# Antibody Fv design against a Streptosporangiales DUF1877 family protein

Target, a DUF1877 family protein from Streptosporangiales: MGVLVDYFLIDSDQAAERILASGPAGARLPYLDCKGWLDDPDDLAAELSGRDPSEFGRCLPVADDEESSGVDRVPDEVVAALAAVDDSRLREYADDELLADYERERVTGLRDLAREAVSLGQGMYRWTCV

Starting Fv, numbered sequentially along each chain: VH: QVQLVESGPEMRKPGESLKISCKTSGYDFTKHNLAWVRQLPGKGLQWMGIIYPGFSDTRYHPSVQGHVTMSTDSSLTTAYLQWSSLKASDTGIYYCARIIRYIPGSYAFDSWGQGTLVTVSS VL: DIQLTQSPDSLAVSLGERATINCKSSQSIDGNLASSGSFAWYQHKSGQPPKLLFFWTDIRASGVSDRFSGSGSGTDFTLTIDNLQAEDVALYYCQHGSFSTTNFGQGTKLEIK

All structures and effects described here are computed, and none has been confirmed by experiment.

## CDR-L1, CDR-H2 and CDR-H3

Candidate 1 changes heavy Thr58 to Arg, light Asp30 to Ala and light Asn32 to Trp. The predicted consequence for binding is a large loss. In the parent, light Asp30 hydrogen-bonds to target Tyr31, while light Asn32 rests against that tyrosine and bonds to the backbone of target Asp33. Heavy Thr58 only grazes target Asp87. Losing the polar contacts may matter, but the model cannot place this candidate reliably, and the starting design remains the parent.

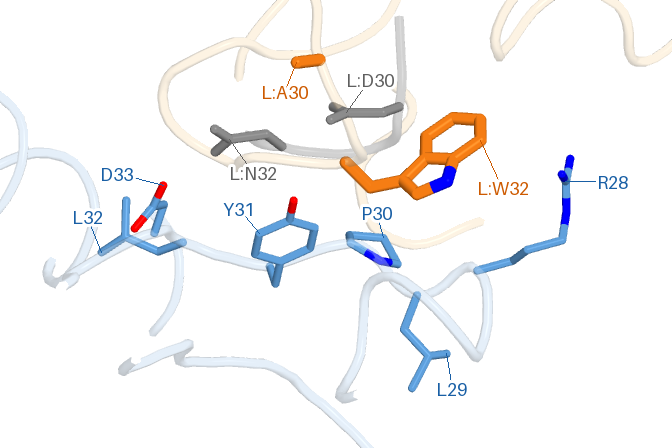
Light Asn32 to Trp and Asp30 to Ala beside target Arg28 through Asp33, with old side chains gray, new ones orange and target residues blue. Throughout, dashed lines are the polar contacts of just the one model drawn; the text counts only contacts that most of the models share.

Candidate 2 changes heavy Tyr52 to Trp, Phe55 to Tyr and Ile103 to Leu. This variant is predicted to bind better. Heavy Trp52 lightly brushes target Asp112, Arg115 and Glu116. Heavy Tyr55 keeps target Arg115 but gives up Ala83 and Val118, and heavy Leu103 inherits the contact with target Pro30. Heavy Asp57 gains packing against target Asp87 and a hydrogen bond to its backbone, so CDR-H2 may sit better. No single mutation can be credited, and all three carry forward.

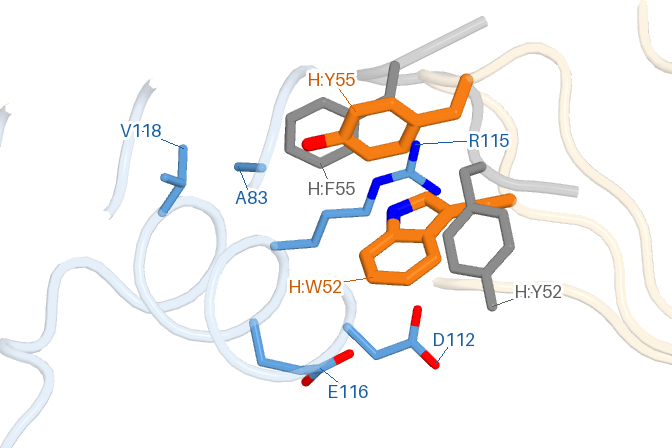
Heavy Phe55 to Tyr and Tyr52 to Trp, with target Ala83, Asp112, Arg115, Glu116 and Val118.

Candidate 3 changes heavy Tyr107 to Asn, and predicted binding appears enhanced. The tyrosine hardly reaches target Glu116, and the asparagine has no consistent target contact, so the contacts do not explain the gain. Asn107 joins the parent.

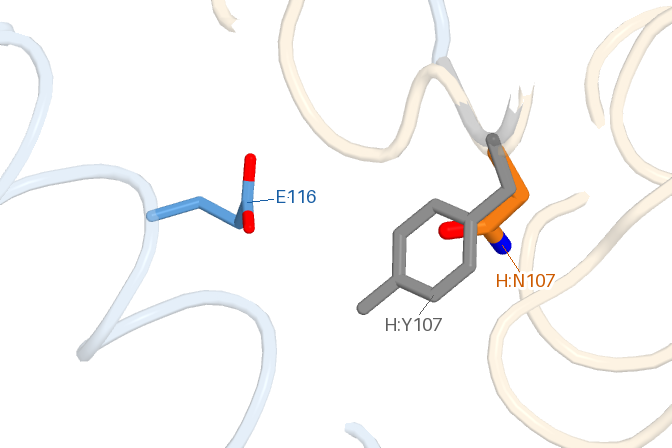
Heavy Tyr107 to Asn, with target Glu116.

Candidate 4 changes heavy Asp57 to Glu and Arg101 to Phe. I read the prediction as a large loss for binding. Heavy Asp57 forms salt bridges with target Arg111 and Arg115 while fitting against Asp86 and Asp87, and a longer acid may not suit that spacing. Heavy Arg101 hydrogen-bonds to target Ser119, which a phenylalanine side chain cannot do. No dependable pose emerges, and the parent stays.

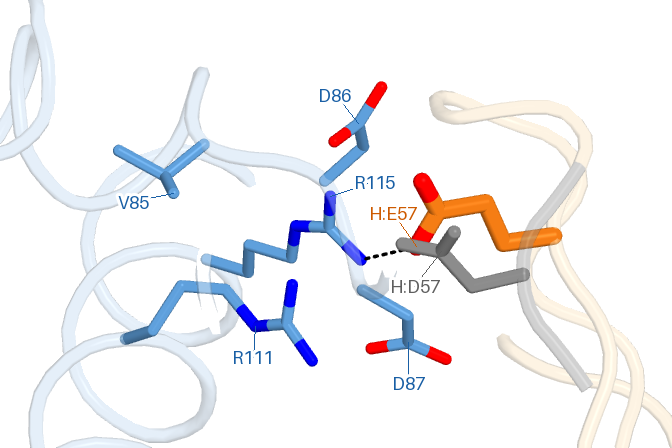
Heavy Asp57 to Glu, with target Asp86, Asp87, Arg111 and Arg115.

## The target loop around Pro30 and Tyr31

Candidate 5 changes light Asn32 to Phe. With it, the Fv is expected to bind far less tightly. The ring lies across target Arg28, Leu29 and Pro30, and light residues 32 and 34 gain backbone hydrogen bonds to target Tyr31. However, light Asp30 and Gly31 lose their bonds to that tyrosine, and light Leu33 leaves target Pro30. CDR-L1 seems to slip into an arrangement that its other residues suit poorly, and the mutation is dropped.

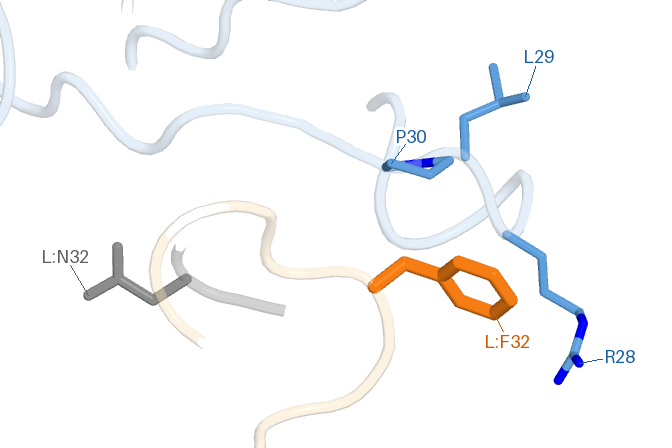
Light Asn32 to Phe, with the old binder laid onto the new pose beside target Arg28, Leu29 and Pro30.

Candidate 6 changes heavy Tyr55 to His and light Asn32 to Gln, a pair predicted to be strongly unfavorable for binding. The original residues lean on target Arg115 and Tyr31, respectively. The variant has no trustworthy pose to show which change hurts, and neither is kept.

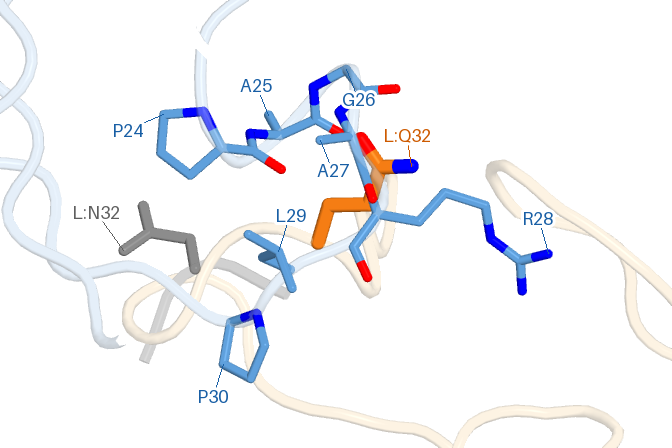
Light Asn32 to Gln, with the variant laid onto the parent's pose near target Pro24 through Pro30.

Candidate 7 changes light Leu33 to Asn, and the computed consequence for binding is a large loss. Light Leu33 covers target Pro30 and Tyr31 and shares a backbone hydrogen bond with the latter. The model finds no convincing placement for the variant, suggesting that this version of CDR-L1 needs a hydrophobic anchor here. The parent is unchanged.

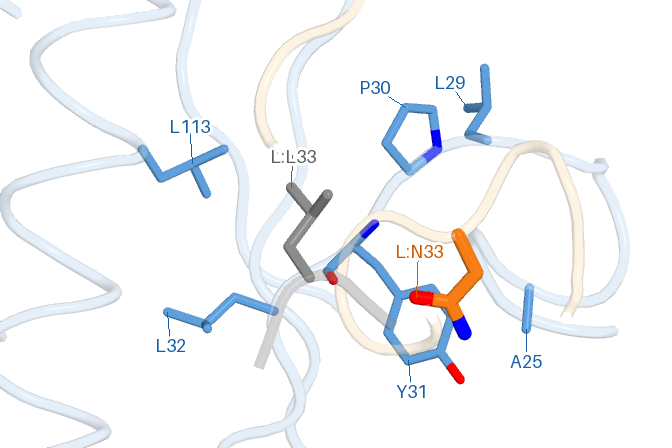
Light Leu33 to Asn, with the variant laid onto the parent's pose near target Pro30, Tyr31, Leu32 and Leu113.

## The target helix around Arg115

Candidate 8 changes heavy Tyr55 to Leu, Asp57 to Glu and Leu103 to Phe. This variant is predicted to bind worse. The pose shifts: heavy Leu55 meets target Arg115, Val118 and Ser119, and heavy Phe103 meets target Pro30. Heavy Glu57 loses both of the aspartate's salt bridges, and light Asp30 and Asn32 lose contacts with target Tyr31. New hydrogen bonds from heavy Asn33 and Trp52 to target Glu116 apparently do not compensate, so the parent stays.

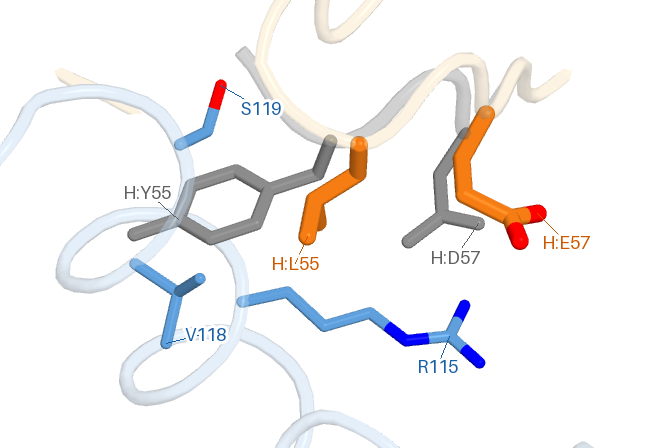
Heavy Asp57 to Glu and Tyr55 to Leu, with the old binder laid onto the new pose beside target Arg115, Val118 and Ser119.

Candidate 9 changes heavy Gly105 to His, and modelled binding appears diminished. The glycine hydrogen-bonds to target Glu116 through its backbone, and the histidine both bonds to and presses against that residue. But heavy Pro104 comes away from target Leu9 and Leu120. The added bulk probably lifts the loop tip off this hydrophobic patch, and glycine is retained.

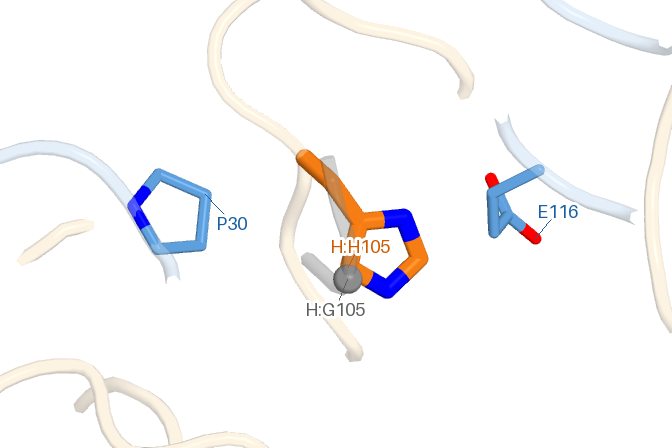
Heavy Gly105 to His, with the old binder laid onto the new pose beside target Pro30 and Glu116.

Candidate 10 changes heavy Tyr55 to Phe, heavy Arg101 to His and light Leu33 to Ile. I read the prediction as a loss for binding. Heavy Phe55 recovers target Ala83 and Val118, and light Ile33 extends its packing to target Leu32 and Leu113. Heavy His101 keeps target Leu120 but no longer engages Ser119. That may be the cost, though the three effects cannot be separated. None is adopted.

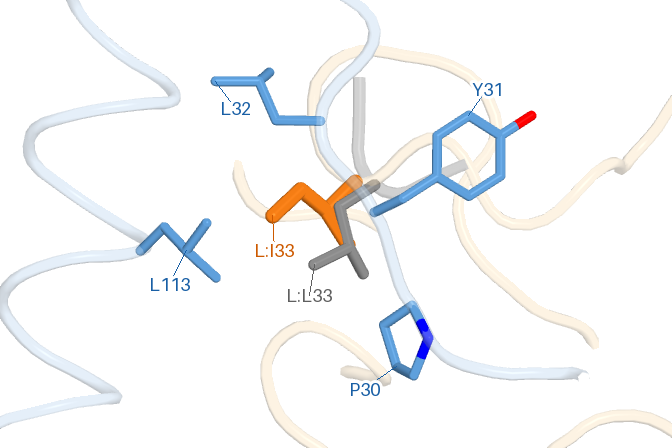
Light Leu33 to Ile, with target Pro30, Tyr31, Leu32 and Leu113.

Candidate 11 changes heavy Tyr55 to Asn and Asp57 to His. With these, the Fv is expected to bind far less tightly. They remove both the tyrosine lying against target Arg115 and the negative charge paired with target Arg111 and Arg115. That plausibly unseats CDR-H2, although the pose is too uncertain to tell. The parent stands.

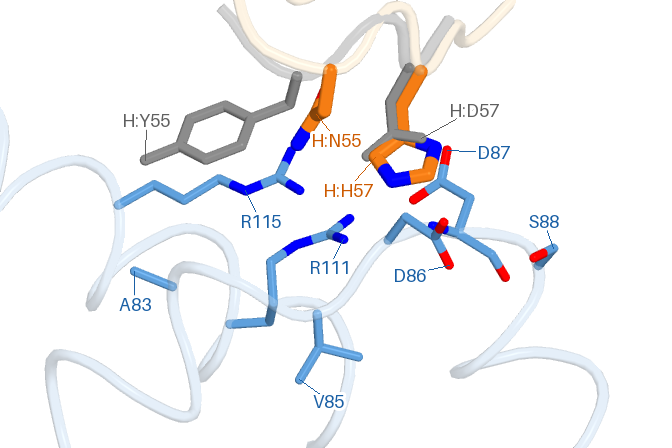
Heavy Asp57 to His and Tyr55 to Asn, with the variant laid onto the parent's pose near target Asp87, Arg111 and Arg115.

## CDR-L1 together with the heavy-chain loops

Candidate 12 changes heavy Arg101 to Leu, light Asn32 to Phe and light Leu33 to Asn. The combination is predicted to be favorable for binding. Heavy Leu101 trades hydrogen bonds to target Ser119 for packing against it, and keeps Leu120. Light Phe32 spans target Arg28 through Tyr31, light Asn33 hydrogen-bonds to target Asp33, and light Ala34 bonds to the backbone of target Tyr31. Heavy Arg59 gains a salt bridge with target Asp87, although heavy Pro104, heavy Gly105 and light Asp30 each lose a contact.

Each light-chain mutation alone gives a large predicted loss. A likely reading is that Phe32 takes over the hydrophobic role at target Pro30, leaving light position 33 better served by a polar residue. Heavy Leu101 may also contribute, and all three enter the parent.

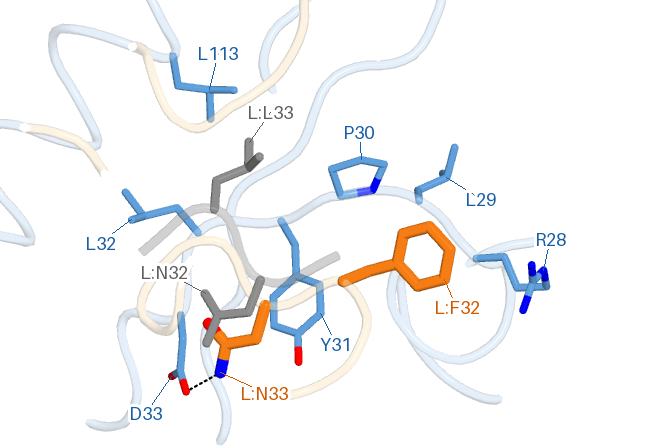
Light Asn32 to Phe and Leu33 to Asn, with target Arg28 through Asp33 and Leu113.

Candidate 13 changes heavy Asp57 to His and light Ala34 to Tyr, and the computed consequence for binding is a large loss. Heavy His57 hydrogen-bonds to target Asp87 but forms neither of the arginine salt bridges. Light Tyr34 adds packing against target Pro30, Tyr31, Leu32 and Leu113, while light Asn33 loses its bond to target Asp33. The missing charge is a likely cause, but the bulky tyrosine may share the blame. Both are discarded.

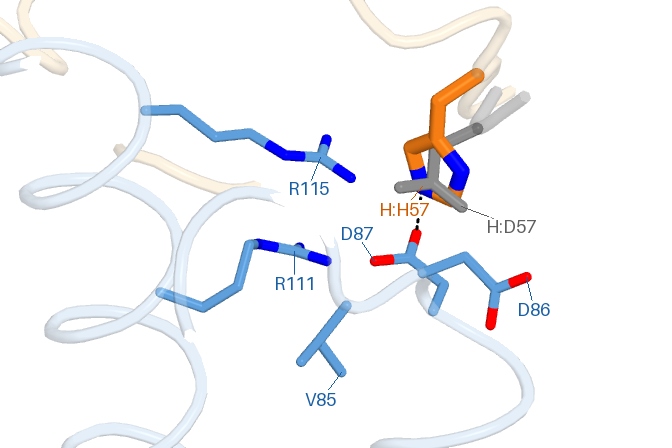
Heavy Asp57 to His, with target Asp86, Asp87, Arg111 and Arg115.

Candidate 14 changes heavy Tyr55 to Arg and light Phe32 to Leu. This variant is predicted to bind much worse. It puts a positive charge where the tyrosine meets target Arg115 and removes the ring covering target Arg28 through Tyr31. Either could disturb the complex, which has no reliable pose, and the parent is retained.

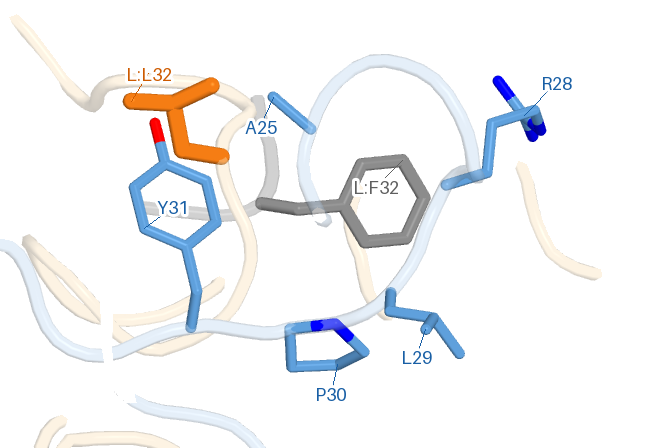
Light Phe32 to Leu, with the variant laid onto the parent's pose near target Arg28 through Tyr31.

Candidate 15 changes heavy Tyr102 to Arg and light Ala34 to Val, and predicted binding appears enhanced. Light Val34 keeps the backbone bond to target Tyr31 and adds packing against Pro30, Tyr31 and Leu32. Heavy Arg102 gives up the tyrosine's contact with target Pro30 and only skims Leu120. Heavy Pro104 regains target Pro30 and heavy Gly105 regains its bond to target Glu116, though light Asn33 loses its bond to target Asp33. Both loops may fit more snugly, and the two mutations are kept together.

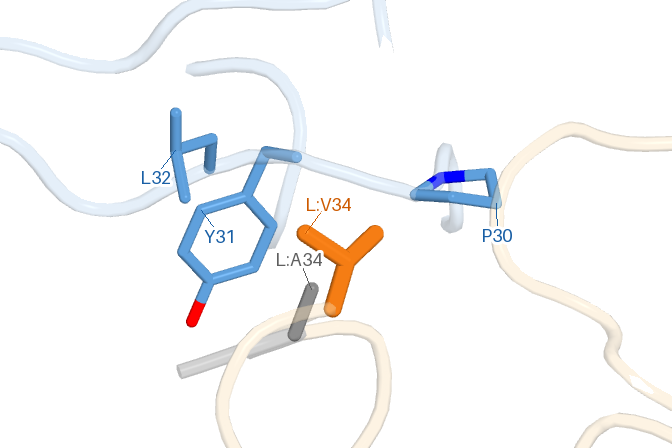
Light Ala34 to Val, with target Pro30, Tyr31 and Leu32.

## The interface as a whole

Candidate 15 is the best design overall, with a confidently modelled interface and predicted binding far better than the start. It carries heavy Trp52, Tyr55, Leu101, Arg102, Leu103 and Asn107, and light Phe32, Asn33 and Val34.

Final Fv: VH: QVQLVESGPEMRKPGESLKISCKTSGYDFTKHNLAWVRQLPGKGLQWMGIIWPGYSDTRYHPSVQGHVTMSTDSSLTTAYLQWSSLKASDTGIYYCARIILRLPGSNAFDSWGQGTLVTVSS VL: DIQLTQSPDSLAVSLGERATINCKSSQSIDGFNVSSGSFAWYQHKSGQPPKLLFFWTDIRASGVSDRFSGSGSGTDFTLTIDNLQAEDVALYYCQHGSFSTTNFGQGTKLEIK

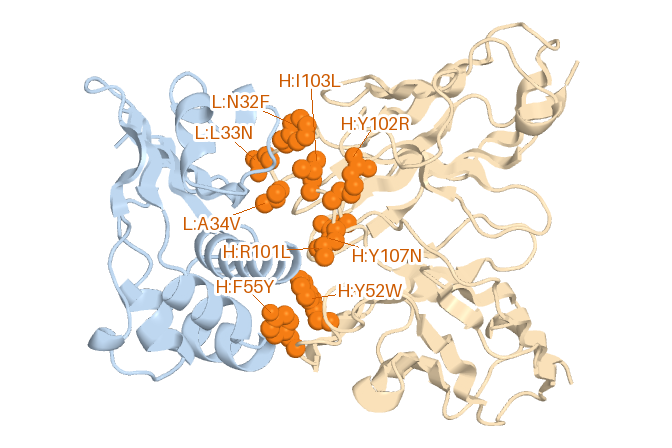
The final complex, with the target pale blue, the binder pale orange and side chains that differ from the start as orange spheres.

At target Arg111 and Arg115, the predictions favor a short acid at heavy 57, with aromatic heavy Trp52 and Tyr55 against Arg115 and heavy Arg59 pairing with target Asp87 and Asp112. Every candidate replacing heavy Asp57 or Tyr55 fares worse, though each carries other mutations too.

Around target Leu9, Ser119 and Leu120, they favor compact hydrophobic packing from heavy Leu101 and Pro104. Glycine at heavy 105 lets the backbone reach target Glu116, and bulk there is best avoided. Light Phe99 also rests against target Asp112 and Glu116.

Along target Arg28 through Leu32, they favor backbone hydrogen bonds to Tyr31 and hydrophobic cover for Pro30. Aromatic light Phe32 and small, branched light Val34 provide both, flanking polar Asn33. Light Trp56 and heavy Leu103 add cover, and light Asp58 pairs with target Arg28. Light positions 32 and 33 are best treated as a unit, and extra packing should not come at the expense of the CDR-H2 salt bridges or the fit of heavy Pro104.